Q: The target is a Calx-beta domain-containing protein from Thiolapillus sp., possibly just one domain: MPLAQANYDVDETAGSVSVTVNRSSSSAGQVSVGYATVDNTAMSGSDYVSSSGTLTLQNGETSKSLNISIDDDAKAEGGEYFTLVLSNPVGVALGSPSQAQITIIDDESCPPGTTDLEVKGPDSYVTRV

The starting binder is an antibody Fv, with heavy (HC) and light (LC) chains each numbered sequentially: VH: EVQLVESGGGLVQPGGSLRLSCAASEITFSKYLLRWVRQAPGKGLEWVSDIGHKGASKYADSVKGRFSISRDNSKNTMYLQMSDLRAEDTAVYYCARANPSYHNAADVWGQGTTVTVSS VL: DIQMTQSPASLSASVGDRVTISCQASQDIFRLLNWYQHKPGRAPKLLIFDASKLETGVPSRFSGSGSGTHFTLTISSLQPEDIATYYCLQLLGRPLTFGGGTKVEIK

The predicted pose of the binder on its target:
């Protein structure tokens, strides 16, 4: 079964796109997940600004967002896409979806985000008494 | 079967120029990122340049300012214009097509064309 | 730039042996790693993409594993046609960087 993907459309003039990572099951404890943008038909340094790092969700946080810059000097866009991948979860497991496809469009309206990224945790978080 | 064919290699003196071509059969280049990779004698593979389907380009530092990648989608052809060639540019040059579903891993390659820079 | 360190530089094994090749990245590259097979005078051939996914037409004796900074290519039962140099390539960022290669020979 292929991994499910979240899909985001961003207008070429929007300057950035916000991708949300949701924490399902429990919000207890501090957790983190690595993230990186990767090219598909969109090219970093031309169509978007590459981004990578660690996203940390604090105790009680149920979601957190990443902003990815859309390059303002991209002249030949429309329908190009890149991917945001999650990896290296700490205190949490990757959920579904754990990747987002981000499509840069020339439509002035940006449709609502479809499916947010997910980390699952802690399904394995067992409180022993 | 999908094929990429490089041409334009040859012997050139230092400071000289060559233009390499990469032509595709049975695929349309227009939606794909394209790539040049080279291998100098006795060395490993080295990335040279990428060009996006809309013409945005990136280069290895060792060739930046001397090489220019371009594409003509109507001719299903990519080019590498090499100028101010140096002995260290001696290599077999491969063209490749990146697959966007593989996060731009190159899955189709040409057989290579040899560039020799020698006085 | 992301440095890719590949080991061993060369190896010899008998037909039927299990062969393992390692690749180490200087930073987290997630799963954005390819494995290529390259024989002199021929095009490089994609074996593995996304660290572990087998390209169409590649024999199932090839497998890839790893994420983050450490990756392996395994040939479960070495065959004579597997004599080649194998390269890893990181795809996280430009410049794209190959490992130094592993030359595989038959004893």
């Amino acid at each position: 079964m292929p991994l499910a993907q979240a899909n985001y459309d961003v207008d070429e003039t929007a300057g950035s796109v916000s991708v949300t990572v949701n924490r399902s099951s429990s919000s207890a404890g501090q957790v983190s997940v690595g993230y990186a943008t990767v090219d598909n038909t969109a090219m970093s340094g031309s169509d978007y600004v590459s981004s990578s790092g660690t996203l940390t969700l604090q105790n009680g946080e149920t979601s957190k967002s990443l902003n990815i810059s859309i390059d303002d000097d991209a002249k030949a866009e429309g329908g190009e896409y890149f991917t945001l991948v999650l990896s290296n979860p700490v205190g949490v497991a990757l959920g579904s979806p754990s990747q987002a496809q981000i499509t840069i469009i020339d439509d002035e309206s940006c449709p609502p985000g479809t499916t947010d990224l997910e980390v699952k945790g802690p399904d394995s978080y067992v409180t022993r008494v | 079967e999908v094929q990429l064919v490089e041409s334009g290699g040859g012997l050139v003196q230092p400071g000289g120029s060559l233009r390499l071509s990469c032509a595709a059969s049975e695929i349309t280049f227009s939606k794909y990122l394209l790539r040049w990779v080279r291998q100098a004698p006795g060395k490993g593979l080295e990335w040279v340049s990428d060009i996006g389907h809309k013409g945005a380009s990136k280069y290895a530092d060792s060739v930046k300012g001397r090489f220019s990648i371009s594409r003509d989608n109507s001719k299903n052809t990519m080019y590498l214009q090499m100028s101010d060639l140096r002995a260290e540019d001696t290599a077999v040059y491969y063209c490749a097509r990146a697959n966007p579903s593989y996060h731009n891993a190159a899955d189709v390659w040409g057989q290579g064309t040899t560039v020799t820079v020698s006085s | 730039d992301i440095q890719m360190t590949q080991s061993p530089a060369s190896l010899s094994a008998s037909v039927g042996d299990r062969v393992t090749i390692s690749c180490q990245a200087s930073q987290d590259i997630f799963r954005l790693l390819n494995w290529y097979q390259h024989k002199p005078g021929r095009a490089p051939k994609l074996l593995i993409f996304d660290a572990s996914k087998l390209e169409t037409g590649v024999p199932s004796r090839f497998s890839g594993s790893g994420s983050g900074t450490h990756f392996t290519l395994t040939i479960s039962s070495l065959q004579p046609e597997d004599i080649a140099t194998y390269y890893c390539l990181q795809l996280l960022g430009r410049p794209l960087t190959f490992g130094g290669g592993t030359k595989v020979e038959i004893k």

Where do they meet?

A: On target strands around Val38, Tyr81 and Ser87, and on loops carrying Asn40, Met43 and Asp47. All structures and binding effects here are computed, not measured. Each variant is compared with the baseline, the best design so far.

Q: What happens with glutamine in place of HC Gly52 and asparagine in place of LC Leu92?

A: Gly52 grazes target Met43, and Leu92 grazes target Ala36 and Thr37. The pair is predicted to impair binding greatly. No reliable pose emerges, leaving the cause unclear.

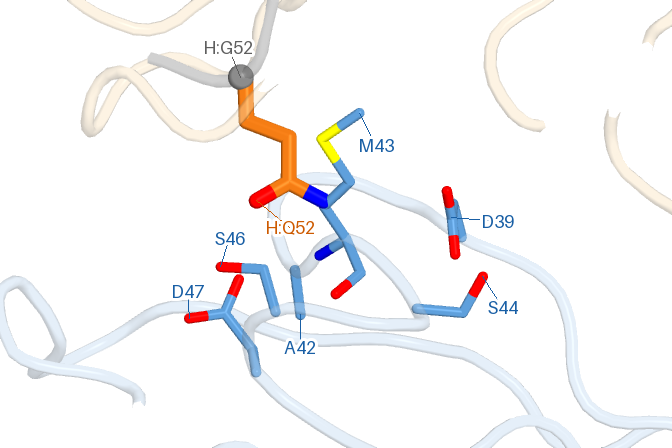
Glutamine in place of HC Gly52, overlaid on the baseline pose near target Met43, with old side chains gray, new ones orange and target residues blue. These views use one predicted model apiece and draw its polar contacts as dashes; some don't hold up in repeat predictions, and the text doesn't count them.

Q: And tyrosine in place of HC Ser57, with leucine in place of LC Phe30?

A: Ser57 has no lasting contact, while Phe30 lies against target Gly34, Tyr35, Ala36 and Ser87. The predicted effect is strongly negative, and the pose becomes uncertain. Leucine may cover these strands less well than a flat ring, though Tyr57 could also contribute.

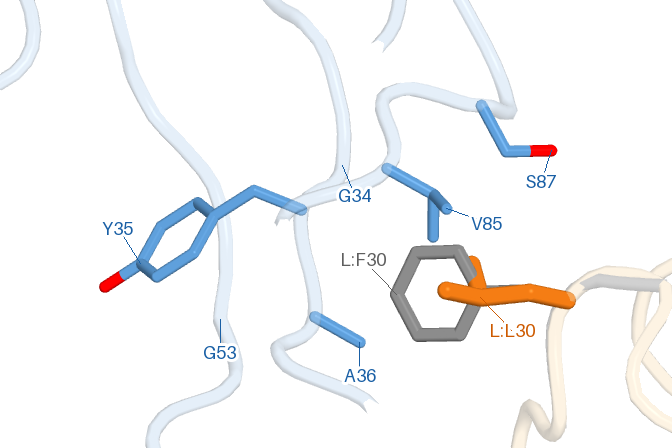
Leucine in place of LC Phe30, overlaid on the baseline pose near target Gly34, Tyr35, Ala36 and Ser87.

Q: What about histidine in place of LC Lys53 and tyrosine in place of LC Leu96?

A: Neither original residue, in CDR-L2 and CDR-L3 respectively, steadily touches the target. The variant is superior by the score and becomes the baseline. His53 stays clear, while the longer Tyr96 just reaches target Asp39. So little contact hardly explains the gain.

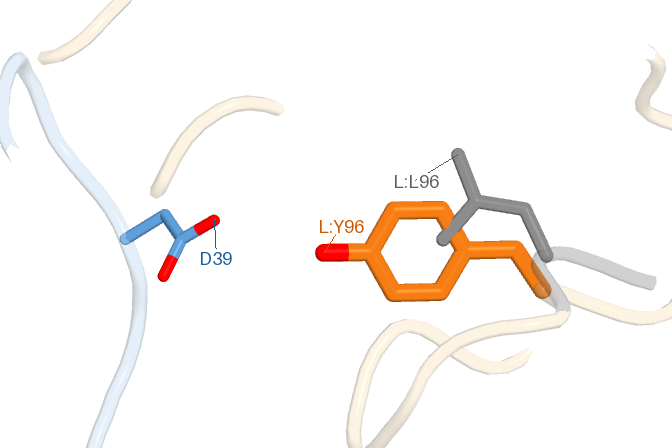
Tyrosine in place of LC Leu96, beside target Asp39.

Q: How does asparagine in place of HC His103 fare with phenylalanine in place of LC Leu92?

A: His103 rests on target Val38; Leu92 brushes target Ala36 and Ser52. The predicted effect is negative. Phe92 settles on target Val38 and Val85, but Asn103 only skims target Asn40 and Tyr81. The pose shifts and HC Lys58 loses its hydrogen bond to target Gly45, so the new packing may cost fit elsewhere.

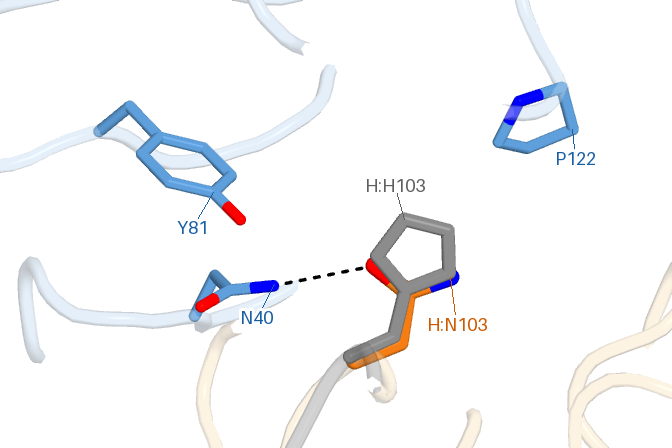
Asparagine in place of HC His103 near target Asn40 and Tyr81, with the old binder overlaid on the new pose.

Q: What follows from serine in place of LC Leu32 and asparagine in place of LC Tyr96?

A: Leu32 sits against target Val38, and Tyr96 grazes target Asp39. This variant is far inferior by the score and has no dependable pose. Both side chains shrink, and losing the hydrophobic cover on Val38 is a plausible cause.

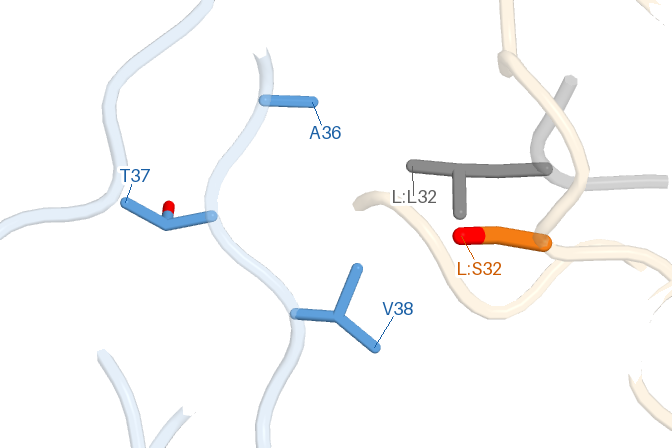
Serine in place of LC Leu32, near target Ala36, Thr37 and Val38.

Q: And aspartate in place of HC Ser101, with alanine in place of LC Leu91?

A: Both original CDR3 residues lack steady target contacts. The pair is predicted to improve binding and is carried forward. Asp101 now lightly touches target Tyr81, and Ala91 target Val38. A smaller residue at 91 may let the binder sit closer, but the two effects cannot be separated.

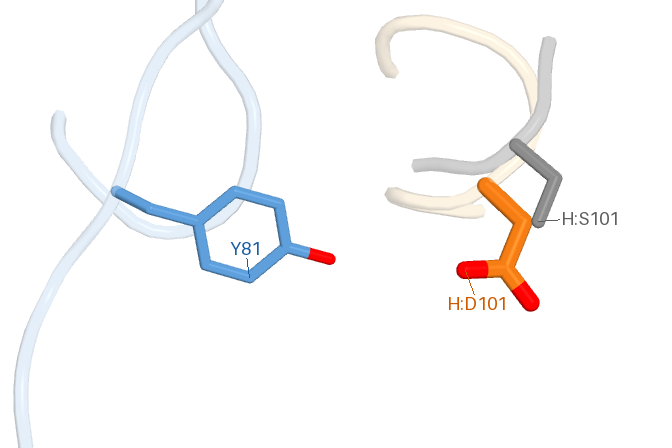
Aspartate in place of HC Ser101, beside target Tyr81.

Q: What about arginine in place of HC Asn104 and leucine in place of LC Ala91?

A: Asn104 lies against target Asp39 and Asn40, hydrogen bonding to the latter's backbone; Ala91 brushes target Val38. The predicted effect is strongly negative, with no trustworthy pose. Earlier baselines accommodate Leu91, so suspicion falls on arginine, which may be too long for that backbone contact.

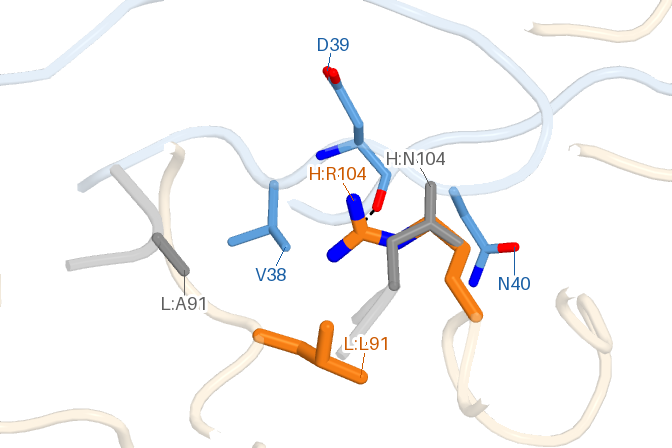
Arginine in place of HC Asn104 and leucine in place of LC Ala91, near target Val38, Asp39 and Asn40.

Q: How about asparagine in place of HC Gly52 and glycine in place of LC Arg31?

A: Gly52 skims target Met43, and Arg31 leans on target Ser87. The predicted effect is positive, making this the baseline. Asn52 packs against Met43, while Gly31 has no steady contact. HC Lys54 gains a salt bridge to target Asp47, HC Asp101 a hydrogen bond to target Tyr81, and LC Phe30 contact with target Val85. HC Leu33 and Asn104 lose some packing, but the gains apparently outweigh that.

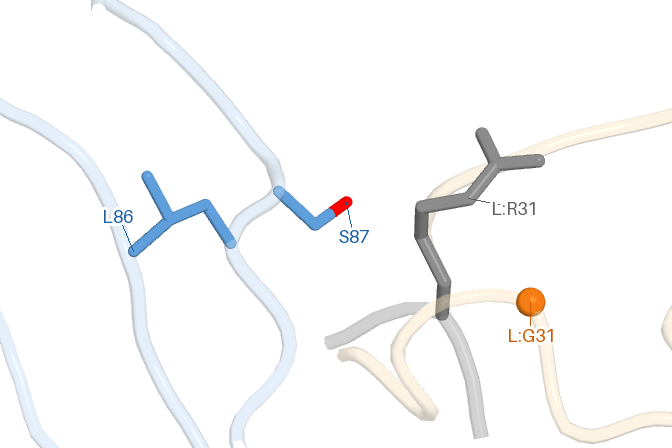
Glycine in place of LC Arg31, near target Leu86 and Ser87.

Q: What comes of serine in place of HC His103 and serine in place of LC Asp28?

A: His103 covers target Val38, while Asp28 grazes target Ser87 and Asn88. The pair is predicted to impair binding greatly. Ser103 merely brushes target Asn40 and Ser28 loses contact, although HC Lys54 gains a salt bridge to target Asp73. As with Asn103, leaving Val38 may be costly.

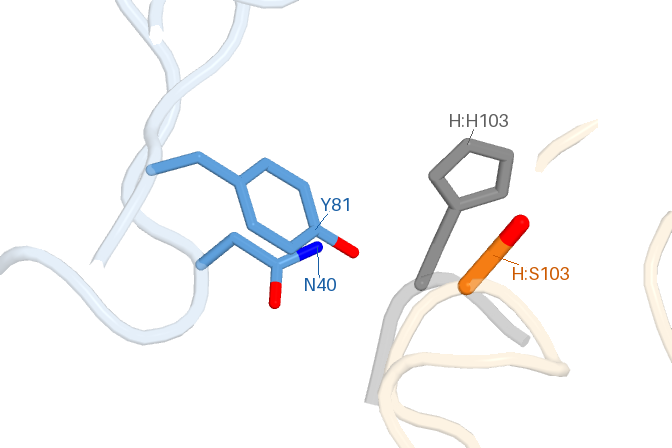
Serine in place of HC His103 near target Asn40 and Tyr81, with the old binder overlaid on the new pose.

Q: And serine in place of HC Asp101, with tyrosine in place of LC Arg94?

A: Asp101 hydrogen bonds to target Tyr81; Arg94 forms a salt bridge with target Asp39 and lies against target Met43. The predicted effect is roughly neutral, so the baseline stays. Both new residues only graze those partners, while HC Lys58 gains a hydrogen bond to target Ser44's backbone. That may compensate, or the lost bonds may be worth little, as is common for exposed polar pairs.

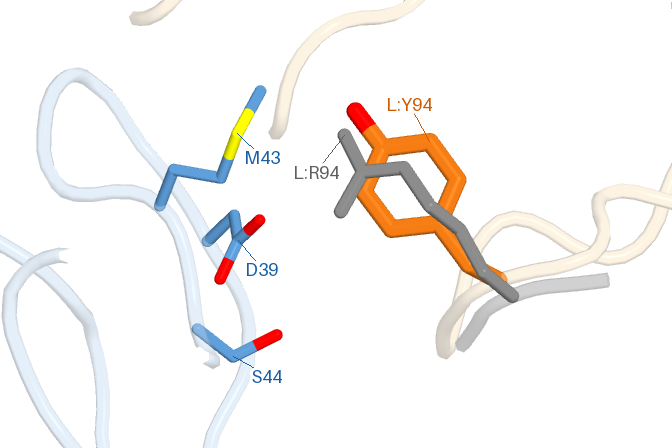
Tyrosine in place of LC Arg94, near target Asp39, Met43 and Ser44.

Q: What about tryptophan in place of HC Lys54 and isoleucine in place of LC Phe30?

A: Lys54 pairs with target Asp47 and touches target Glu80; Phe30 spans target Gly34, Tyr35, Ala36, Val85 and Ser87. By the score, the variant is far inferior. Trp54 meets target Asp47 and Lys75 but cannot form a salt bridge, and Ile30 keeps only Val85 and Ser87. Lost charge pairing and reduced coverage could both contribute.

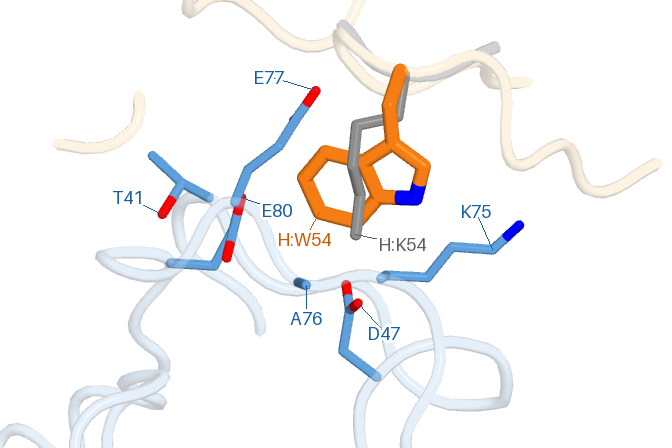
Tryptophan in place of HC Lys54, near target Asp47, Lys75 and Glu80.

Q: How does isoleucine in place of HC Pro100 fare with glycine in place of HC Asn104?

A: Pro100 nestles against target Asn40 and Thr41, hydrogen bonding to Asn40 through its backbone, and Asn104 bonds to Asn40's backbone. The pair is predicted to impair binding. Ile100 contacts target Asn40 and Tyr81, and Gly104 skims target Asp39. Despite new contacts elsewhere, both Asn40 bonds vanish, as do those to target Glu80 and Tyr81. Removing proline and adding glycine may loosen CDR-H3.

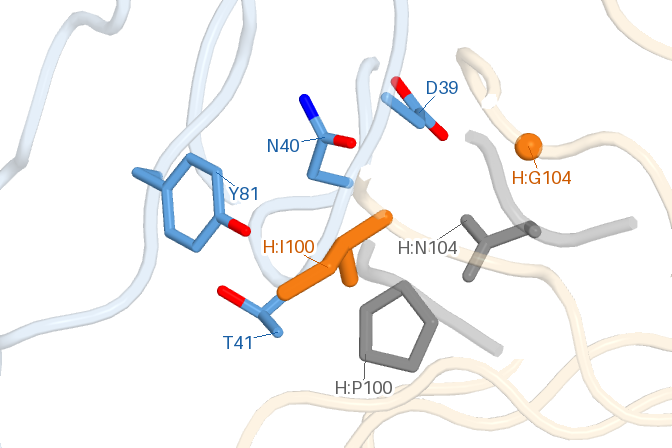
Isoleucine in place of HC Pro100 and glycine in place of HC Asn104, near target Asp39, Asn40, Thr41 and Tyr81.

Q: And tryptophan in place of HC Asn52, with glutamate in place of HC Asp101?

A: Asn52 rests on target Met43, and Asp101 bonds to target Tyr81. The variant is inferior by the score. Trp52 still packs against Met43, but Glu101 loses the hydrogen bond, HC His53 loses packing on target Glu80, and LC Phe30 leaves target Ser87. The larger side chains may nudge the interface out of alignment.

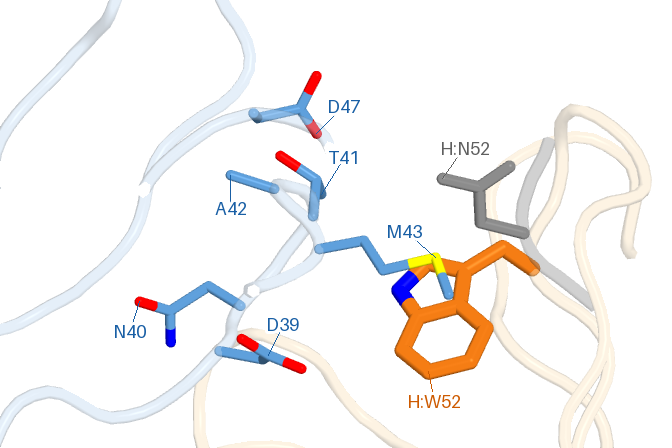
Tryptophan in place of HC Asn52, near target Thr41, Met43 and Asp47.

Q: What happens with threonine in place of HC Asn104 and serine in place of LC Phe30?

A: Asn104 bonds to target Asn40's backbone, and Phe30 covers the strands around target Tyr35 and Val85. The predicted effect is negative. Thr104 rests on target Asp39 without that bond, and Ser30 offers only a hydrogen bond to target Ser87, probably a poor exchange for the ring's broad packing.

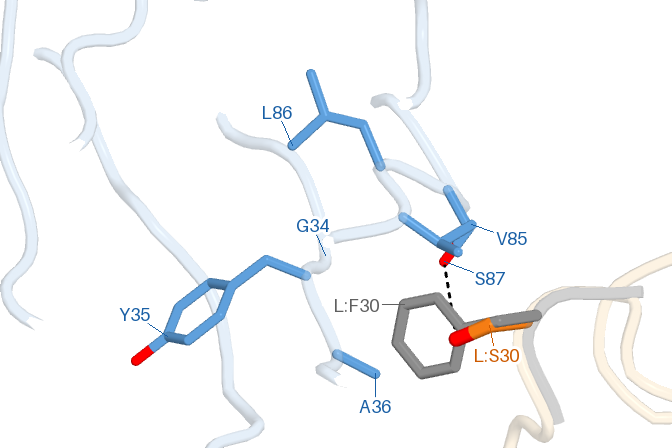
Serine in place of LC Phe30, near target Tyr35, Val85 and Ser87.

Q: What about serine in place of HC Asp50 and valine in place of LC Leu92?

A: Asp50 grazes target Met43, and Leu92 brushes target Ala36, Thr37 and Val38. The pair is predicted to impair binding greatly. Ser50 still skims Met43, and Val92 reaches only Val38. HC packing on Met43 increases, but HC Pro100 loses its packing on target Asn40 and Thr41, and HC Asp101 its bond to target Tyr81. The original residues may help position CDR-H3.

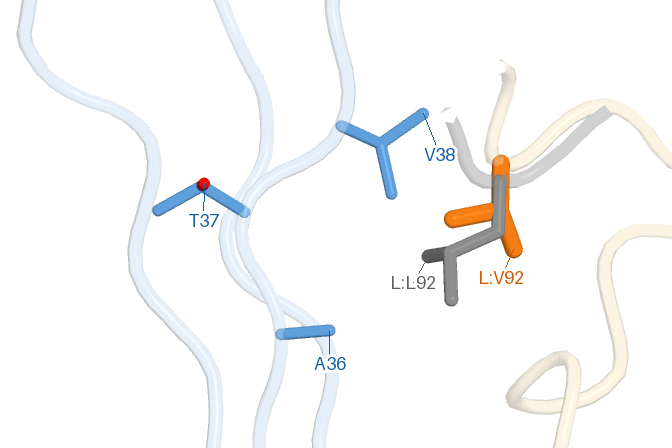
Valine in place of LC Leu92, near target Ala36, Thr37 and Val38.

Q: Which design is best overall?

A: The one carrying HC Asn52 and Asp101 with LC Gly31, His53, Ala91 and Tyr96. It is far superior to the start by the score, with a confidently modelled interface: VH: EVQLVESGGGLVQPGGSLRLSCAASEITFSKYLLRWVRQAPGKGLEWVSDINHKGASKYADSVKGRFSISRDNSKNTMYLQMSDLRAEDTAVYYCARANPDYHNAADVWGQGTTVTVSS VL: DIQMTQSPASLSASVGDRVTISCQASQDIFGLLNWYQHKPGRAPKLLIFDASHLETGVPSRFSGSGSGTHFTLTISSLQPEDIATYYCLQALGRPYTFGGGTKVEIK

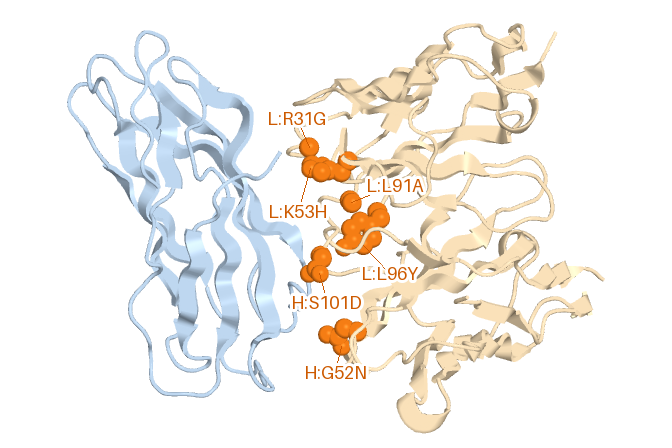
The final complex, with the target pale blue, the binder pale orange and side chains that differ from the start as orange spheres.

Q: What does this target want from a binder?

A: Replacements come in pairs, so individual roles are inferred. The predictions favor an aromatic ring at LC 30 across the target's strands, with LC Leu32 and HC His103 covering target Val38. They favor HC Pro100 and Asn104 hydrogen bonding to target Asn40, and a compact HC Asn52 against target Met43. The target's acidic residues suit a positive HC Lys54 at Asp47 and a hydrogen-bonding HC His53 at Glu80. LC Arg94 and HC Asp101 appear more negotiable, at least together.

The predictions argue against removing the LC 30 ring, shrinking the residues over Val38, giving up the Asn40 bonds, or putting tryptophan at HC 52 or 54. Even light contacts deserve care: every variant replacing LC Leu92 is inferior by the score.